# A four-helix minibinder on protein insensitive-like: design notebook

## The covered surface

The target was protein insensitive-like from Papilionoidea, possibly a single domain of it. The surface covered by the binder combined helices with nearby loops. Nonpolar patches around the target's Leu46, Phe54, Ile85 and Ala95 lay among many basic residues, including Arg29, Lys57, Lys60, Lys88, Lys99 and Arg102.

The binder was a 93-residue minibinder. Its helix 1 sat on the target's Pro52, Ala53 and Phe54. Helix 3 ran from the Leu46–Asn49 loop towards Arg102, and helix 4 from Lys99 towards Tyr24. Helix 2 contributed one salt bridge, from Glu49 to the target's Lys88.

All structures were modelled, and whether a mutation helped, hurt or left binding alone was computed, not measured. Real binding remains unknown.

Target sequence: MVPIGDGNAKIPMEIYTSIKWDSYTMATRNLLSAVFPRHILATHSLSGNRSPAFPNKPAKEKLDPKLVHDIVKTVVEKCGVPENIVRKAITSKCADETKMLRHRQKNKIE

Starting design, the first baseline: SEEEEELARRMQRLVAEAKREIEEILAEGDPDYKEKIARLLIEIVDEVESEFPFEYFEAFMEVILEFLEDNGEDGASSYFLEVLMEVEDEELQ

## Helices 3 and 4 along the target's loops and helices

The first variant combined Glu58Lys, Leu65Val and Glu88Lys. In the baseline, Glu58 hydrogen-bonded to the target's Ser47 and to the backbone of Leu46 and Ser47, Leu65 packed on Ala95, and Glu88 packed on Tyr24. The variant scored far below the baseline, which was kept. No reliable placement emerged, so new contacts could not be read. Two added lysines facing a largely basic surface may have contributed.

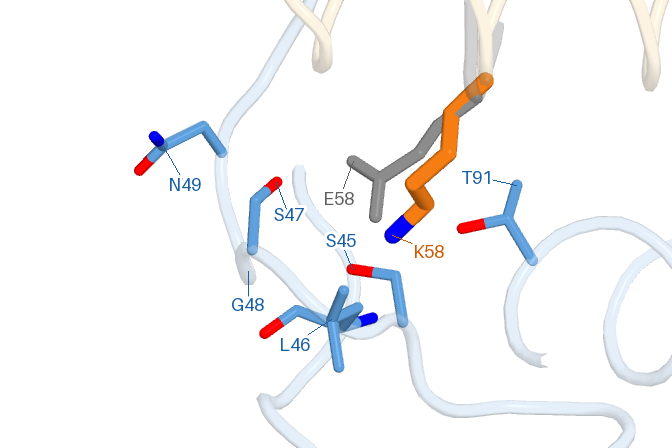
Glu58Lys, old side chain gray and new one orange, with the target's Ser45, Leu46, Ser47, Gly48, Asn49 and Thr91 in blue; the variant is laid onto the earlier design's pose. These views use one predicted model apiece and draw its polar contacts as dashes; the text goes by what most predictions agree on, which may be fewer bonds.

A second variant carried Phe57Trp, Ala59Tyr and Met85Tyr. Phe57 had packed on the target's Lys88 and Thr91, Ala59 on Phe54, and Met85 on Thr25, Met26 and Arg29. These mutations were predicted to impair binding strongly, and the baseline stayed. Trp57 kept its predecessor's contacts. Tyr59 moved onto Asn49 to Pro52, and Tyr85 reached Ser92 but left Met26. Meanwhile Glu55 lost Asn49. The added bulk may have disturbed neighbouring contacts.

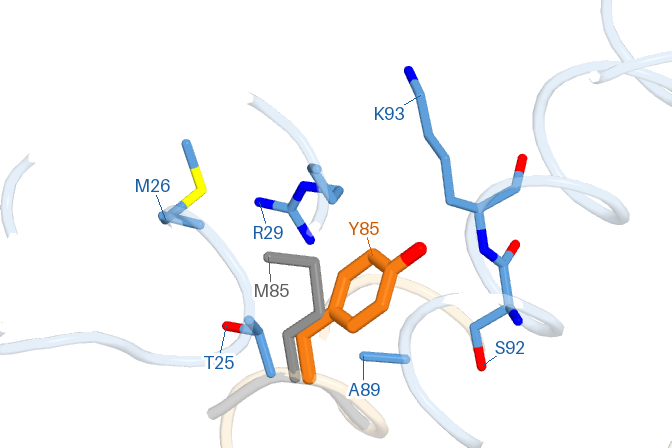
Met85Tyr with the target's Thr25, Met26, Arg29, Ala89, Ser92 and Lys93.

Ala59Ile and Met85Phe were then tested together on the same baseline, replacing the small residue against the target's Phe54 and the methionine on Thr25, Met26 and Arg29. Predicted binding was reduced, though less drastically, and the baseline was retained. Ile59 packed on Ser51, Phe54 and Lys57, while Phe85 packed on Thr25, Ala89 and Ser92. Elsewhere, Met11 lost Phe54 and Glu55 lost Asn49, so local gains may have been offset by losses nearby.

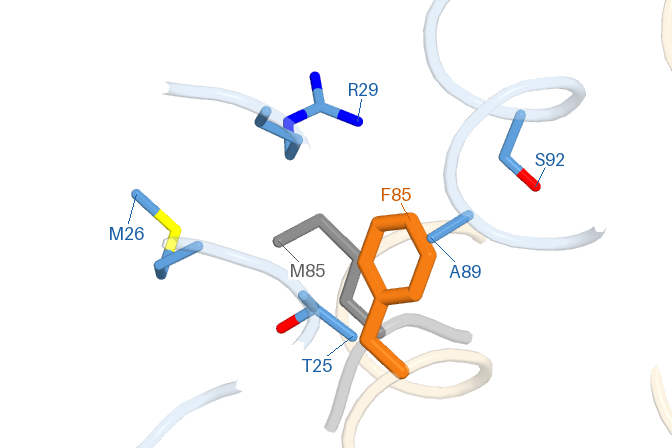
Met85Phe with the target's Thr25, Met26, Arg29, Ala89 and Ser92.

Another variant paired Leu65Arg, at the position packed on the target's Ala95, with Glu88Trp, at the position packed on Tyr24. It was expected to be a much weaker binder, so the baseline did not change. Arg65 formed a salt bridge with Asp96 but sat close to Lys99, and repulsion there is a plausible cost. Trp88 spread over Tyr24, Thr25, Ile85, Lys88 and Ser92, yet this broad contact did not rescue the pair.

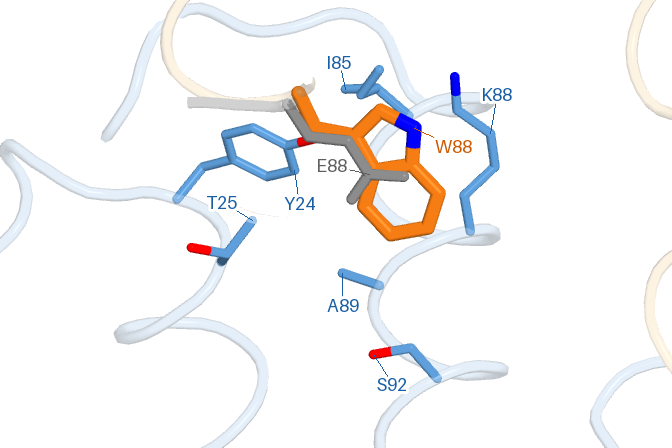
Glu88Trp with the target's Tyr24, Thr25, Ile85, Lys88, Ala89 and Ser92.

## Helix 3 beside Asn49, Lys60 and Arg102

Glu55Asp and Glu66Asp each shortened an acid without removing its charge. Glu55 had packed on the target's Asn49; Glu66 had bridged Lys57 and Arg102. The pair was predicted to improve binding and became the new baseline. Asp55 now hydrogen-bonded to Asn49, and Asp66 kept its salt bridge with Arg102 but not the one with Lys57. The new hydrogen bond may have helped, although the two mutations were not separated.

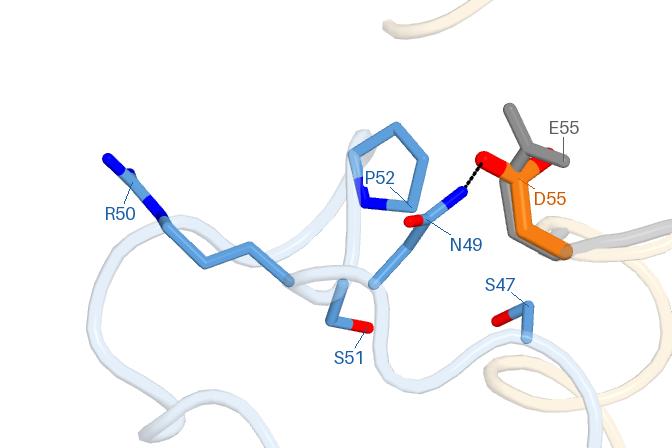
Glu55Asp with the target's Ser47, Asn49, Arg50, Ser51 and Pro52.

Against this baseline, Leu65Val and Met85Ile trimmed two nonpolar side chains. Leu65 packed on the target's Ala95 and Lys99, Met85 on Thr25, Met26 and Arg29. The variant scored far below, and the baseline stood. Val65 kept only Lys99, and Ile85 only Arg29. Both shorter side chains probably left nonpolar surface uncovered.

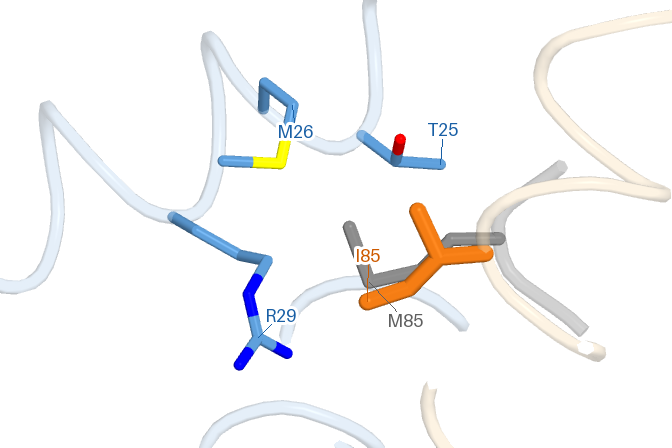
Met85Ile with the target's Thr25, Met26 and Arg29.

Phe54Asn and Met85Phe came together next. Phe54 had packed on the target's Leu46, Arg87 and Lys88, and Met85 still covered Thr25, Met26 and Arg29. Predicted binding fell sharply; the baseline was unchanged. Asn54 gained a hydrogen bond to Thr91 but lost all the packing, a likely poor exchange for a small polar group. Phe85 touched Arg29 and Ser92.

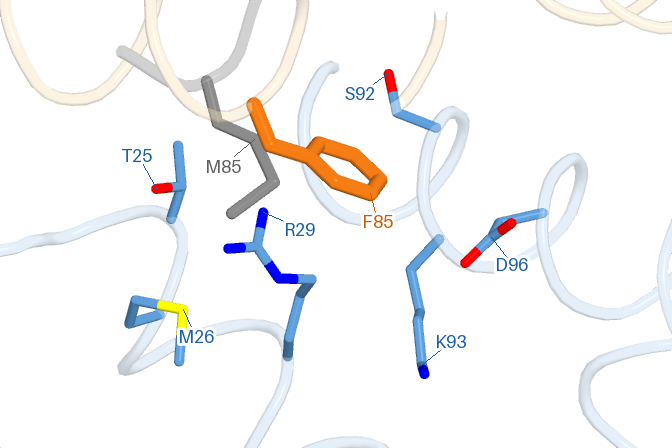
Met85Phe with the target's Thr25, Met26, Arg29, Ser92, Lys93 and Asp96.

A triple variant held Asp55Tyr, Glu62Gln and Asp89Glu. Asp55 hydrogen-bonded to the target's Asn49, Glu62 bridged Lys60 and Arg102, and Asp89 hydrogen-bonded to Ser23, Thr25 and the backbone of Tyr24 and Thr25. Together the mutations were predicted to be strongly damaging, and the baseline remained. Tyr55 packed on Asn49, Ser51 and Pro52, and Glu89 preserved the hydrogen bonds. Gln62 had only slight contact with Lys57 and Lys60; being neutral, it could no longer form salt bridges, one possible cause.

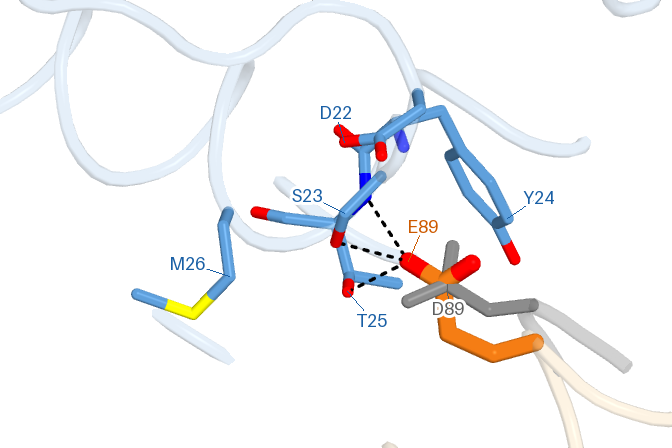
Asp89Glu with the target's Asp22, Ser23, Tyr24, Thr25 and Met26.

Glu62Asp and Glu88Met changed one acid that bridged the target's Lys60 and Arg102 and another that packed on Tyr24. This variant scored above the baseline and replaced it. Asp62 held Lys60 but released Arg102, while Met88 packed on Tyr24, Thr25, Lys88 and Ala89. The wider nonpolar contact of methionine may explain the gain, but the mutations were tested only as a pair.

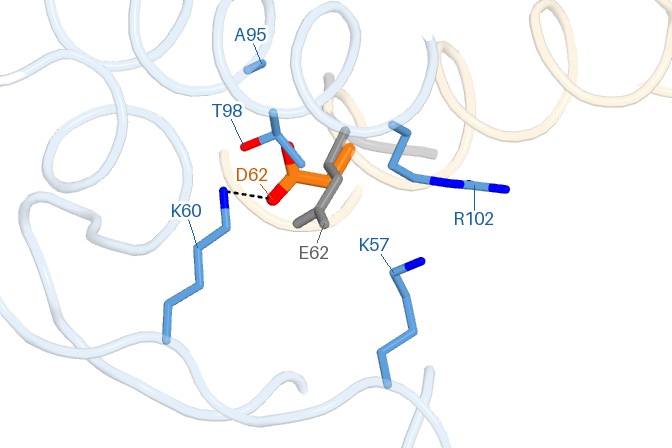
Glu62Asp with the target's Lys57, Lys60, Ala95, Thr98 and Arg102.

From the new baseline, Asp66Tyr replaced an acid bridging the target's Lys57 and Arg102, and Leu84Ala shortened a side chain that only grazed Lys88 and Ser92. The result was expected to be a much weaker binder, and the baseline was kept. Tyr66 packed on Arg102 without a salt bridge; Ala84 had no steady target contact. Losing the negative charge at 66 is the simplest candidate explanation.

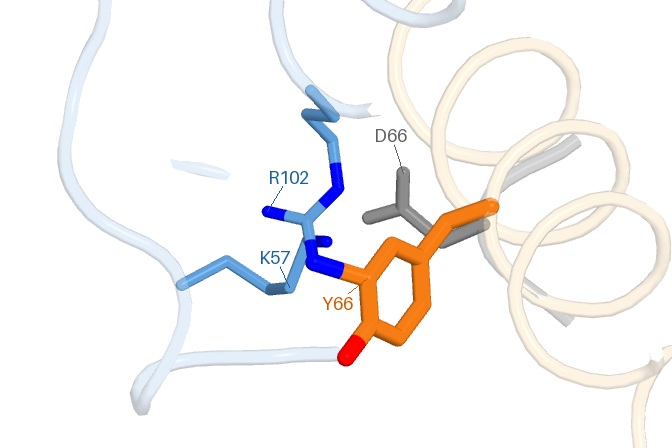
Asp66Tyr with the target's Lys57 and Arg102.

## Helix 1 near Ala53 and helix 3 from Leu46 to His103

Ala8Tyr, Leu65Phe and Glu69Lys were combined. Ala8 had packed on the target's Ala53, Leu65 on Ala95 and Lys99, and Glu69 had packed on and hydrogen-bonded to His103. Predicted binding was greatly reduced, leaving the baseline in place. The model gave no trustworthy position for the binder, so no new contacts can be described. The extra bulk at 8 and 65 might have been hard to fit, but the cause is unresolved.

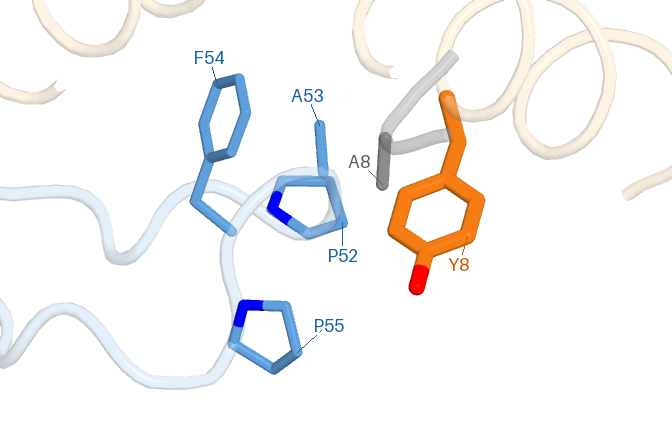
Ala8Tyr with the target's Pro52, Ala53, Phe54 and Pro55.

In the variant with Glu58Thr and Ala59Pro, the first mutation replaced the acid hydrogen-bonded to the target's Ser47 and to the backbone of Leu46 and Ser47. The second replaced a small residue lightly touching Ser51 and Phe54. The pair scored far below the baseline, which carried on. Thr58 made only slight contact with Ser45, Lys60 and Thr91, while Pro59 packed on Ser51 and Phe54. The lost hydrogen bonds, or a proline within a helix, could each account for the drop.

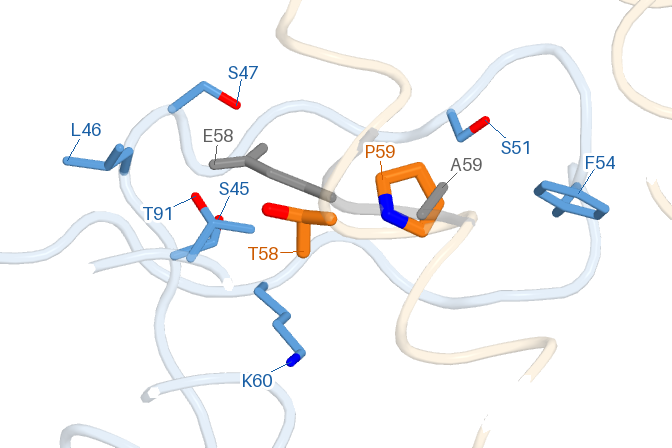
Glu58Thr and Ala59Pro with the target's Ser45, Leu46, Ser47, Ser51, Phe54, Lys60 and Thr91.

Phe54Arg, Glu69Gln and Leu84Thr were introduced together. Phe54 packed on the target's Leu46, Arg87 and Thr91, Glu69 contacted His103, and Leu84 lay loosely near Lys88 and Ser92. Binding was predicted to be strongly impaired, so the baseline held. Arg54 kept Leu46 but sat near Arg87, where like charges probably repelled. Gln69 preserved the His103 hydrogen bond and added Lys99; Thr84 found no steady partner.

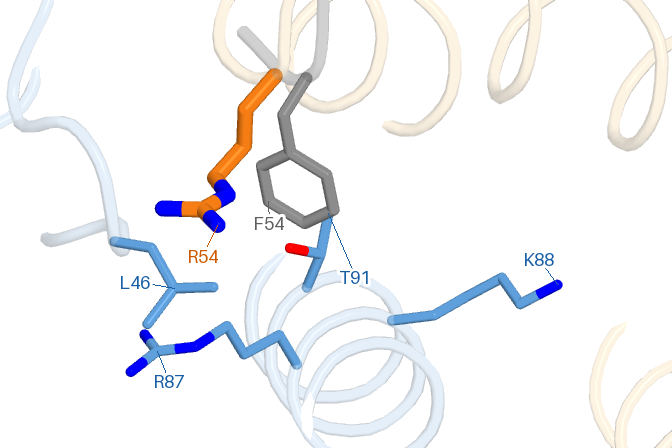
Phe54Arg with the target's Leu46, Arg87, Lys88 and Thr91.

Val15Ala shortened a side chain packed on the target's Phe54, and Asp74Ser neutralized an acid loosely placed near Lys99 and His103. Predicted binding was essentially unchanged, and the baseline was not replaced. Ala15 still packed on Phe54, and Ser74 remained loosely beside the same two residues. That continuity fits the flat result.

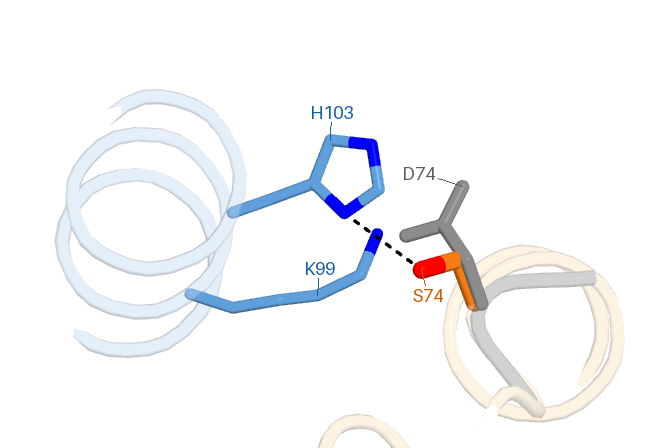
Asp74Ser with the target's Lys99 and His103.

## The far end of helix 4 and the edge near His103

Glu69Arg reversed the charge beside the target's His103, while Leu92Val trimmed a residue packed on Tyr24, Val81 and Ile85. The variant scored level with the baseline, which was kept. Arg69 packed on Arg102 despite their like charges, and Val92 touched the same three residues as Leu92. The retained nonpolar contact may have helped preserve binding; why the reversal at 69 carried no visible cost is unclear.

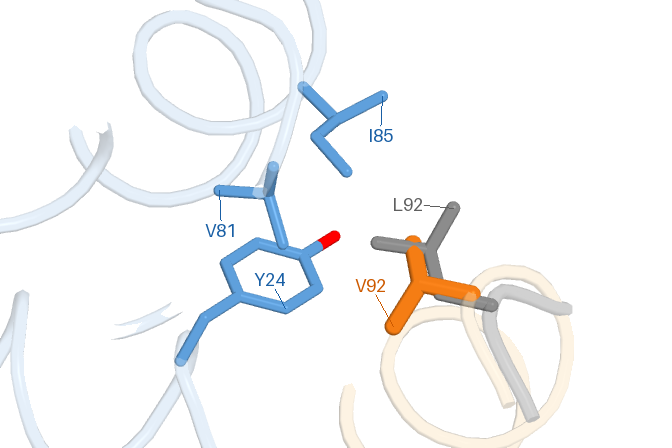
Leu92Val with the target's Tyr24, Val81 and Ile85.

Ser77Gly, Met85Phe and Leu92Asn formed another triple. Ser77 barely met the target's Lys99, Met85 packed on Thr25 and Arg29, and Leu92 on Tyr24, Val81 and Ile85. Predicted binding improved, and this variant became the baseline. Phe85 packed on Thr25, Arg29, Ala89 and Ser92, a broader contact that may have contributed. Gly77 and Asn92 kept their predecessors' neighbours, so the contacts do not show what either added.

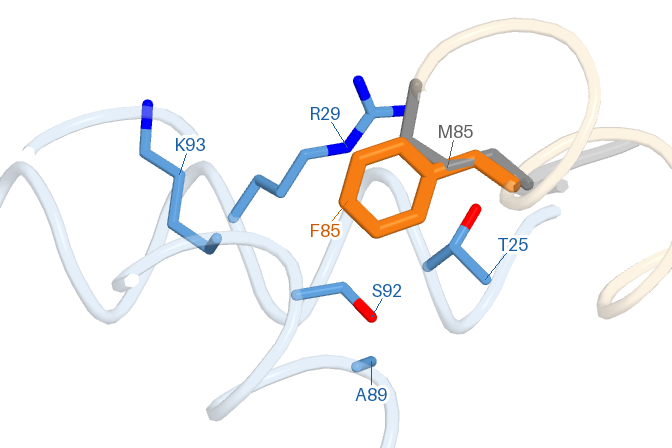
Met85Phe with the target's Thr25, Arg29, Ala89, Ser92 and Lys93.

Asp74Ile and Asp89Phe exchanged two acids for nonpolar residues. Asp74 now bridged the target's Lys99 and packed on His103; Asp89 hydrogen-bonded to Ser23, Thr25 and the backbone of Tyr24 and Thr25. The variant was predicted to bind far more weakly, and the baseline stayed. Ile74 packed only on Lys99, and Phe89 only on Tyr24. Phenylalanine's side chain cannot make hydrogen bonds like those of Asp89, a likely part of the loss.

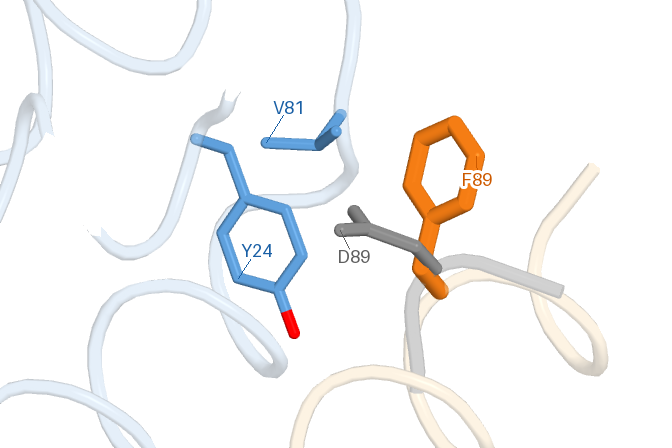
Asp89Phe with the target's Tyr24 and Val81, the old binder laid onto the new pose.

## The complete interface

The best design was therefore the variant that brought in Ser77Gly, Met85Phe and Leu92Asn, on top of Glu55Asp, Glu66Asp, Glu62Asp and Glu88Met. It was predicted to bind far better than the starting design.

Final design: SEEEEELARRMQRLVAEAKREIEEILAEGDPDYKEKIARLLIEIVDEVESEFPFDYFEAFMDVILDFLEDNGEDGAGSYFLEVLFEVMDEENQ

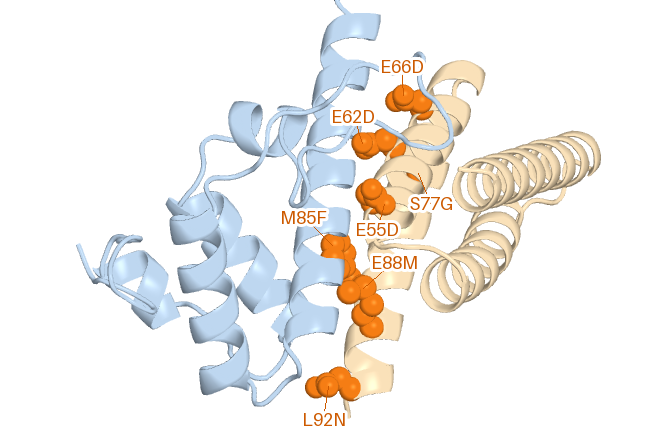
The whole final complex, target pale blue and binder pale orange, with side chains that differ from the start as orange spheres.

## What this target wants from a binder

The predictions favor acids on helix 3 facing the target's basic residues: Asp62 towards Lys60, and Asp66 towards Lys57 and Arg102. Variants with neutral residues at either position fared much worse, though always alongside other mutations. Asp55 suits Asn49, and Glu58 suits the Leu46–Ser47 loop. On helix 4, an acid at 89 appears valuable for hydrogen bonds around Ser23 to Thr25.

Between these polar contacts, the predictions favor nonpolar side chains: Phe54 over Leu46 and Arg87, Leu65 against Ala95, and Met88 across Tyr24 to Ala89. Position 85 depends on context, since phenylalanine appeared in both weaker and stronger variants. Positions 15, 69, 74 and 92 tolerated some substitutions, but not every variant changed at 69 or 74 held up.

The predictions advise against placing a polar or positively charged residue at 54, removing the acid at 58, 62 or 66, or enlarging Ala59. Because mutations were tested in groups, these are preferences to test singly, not settled rules.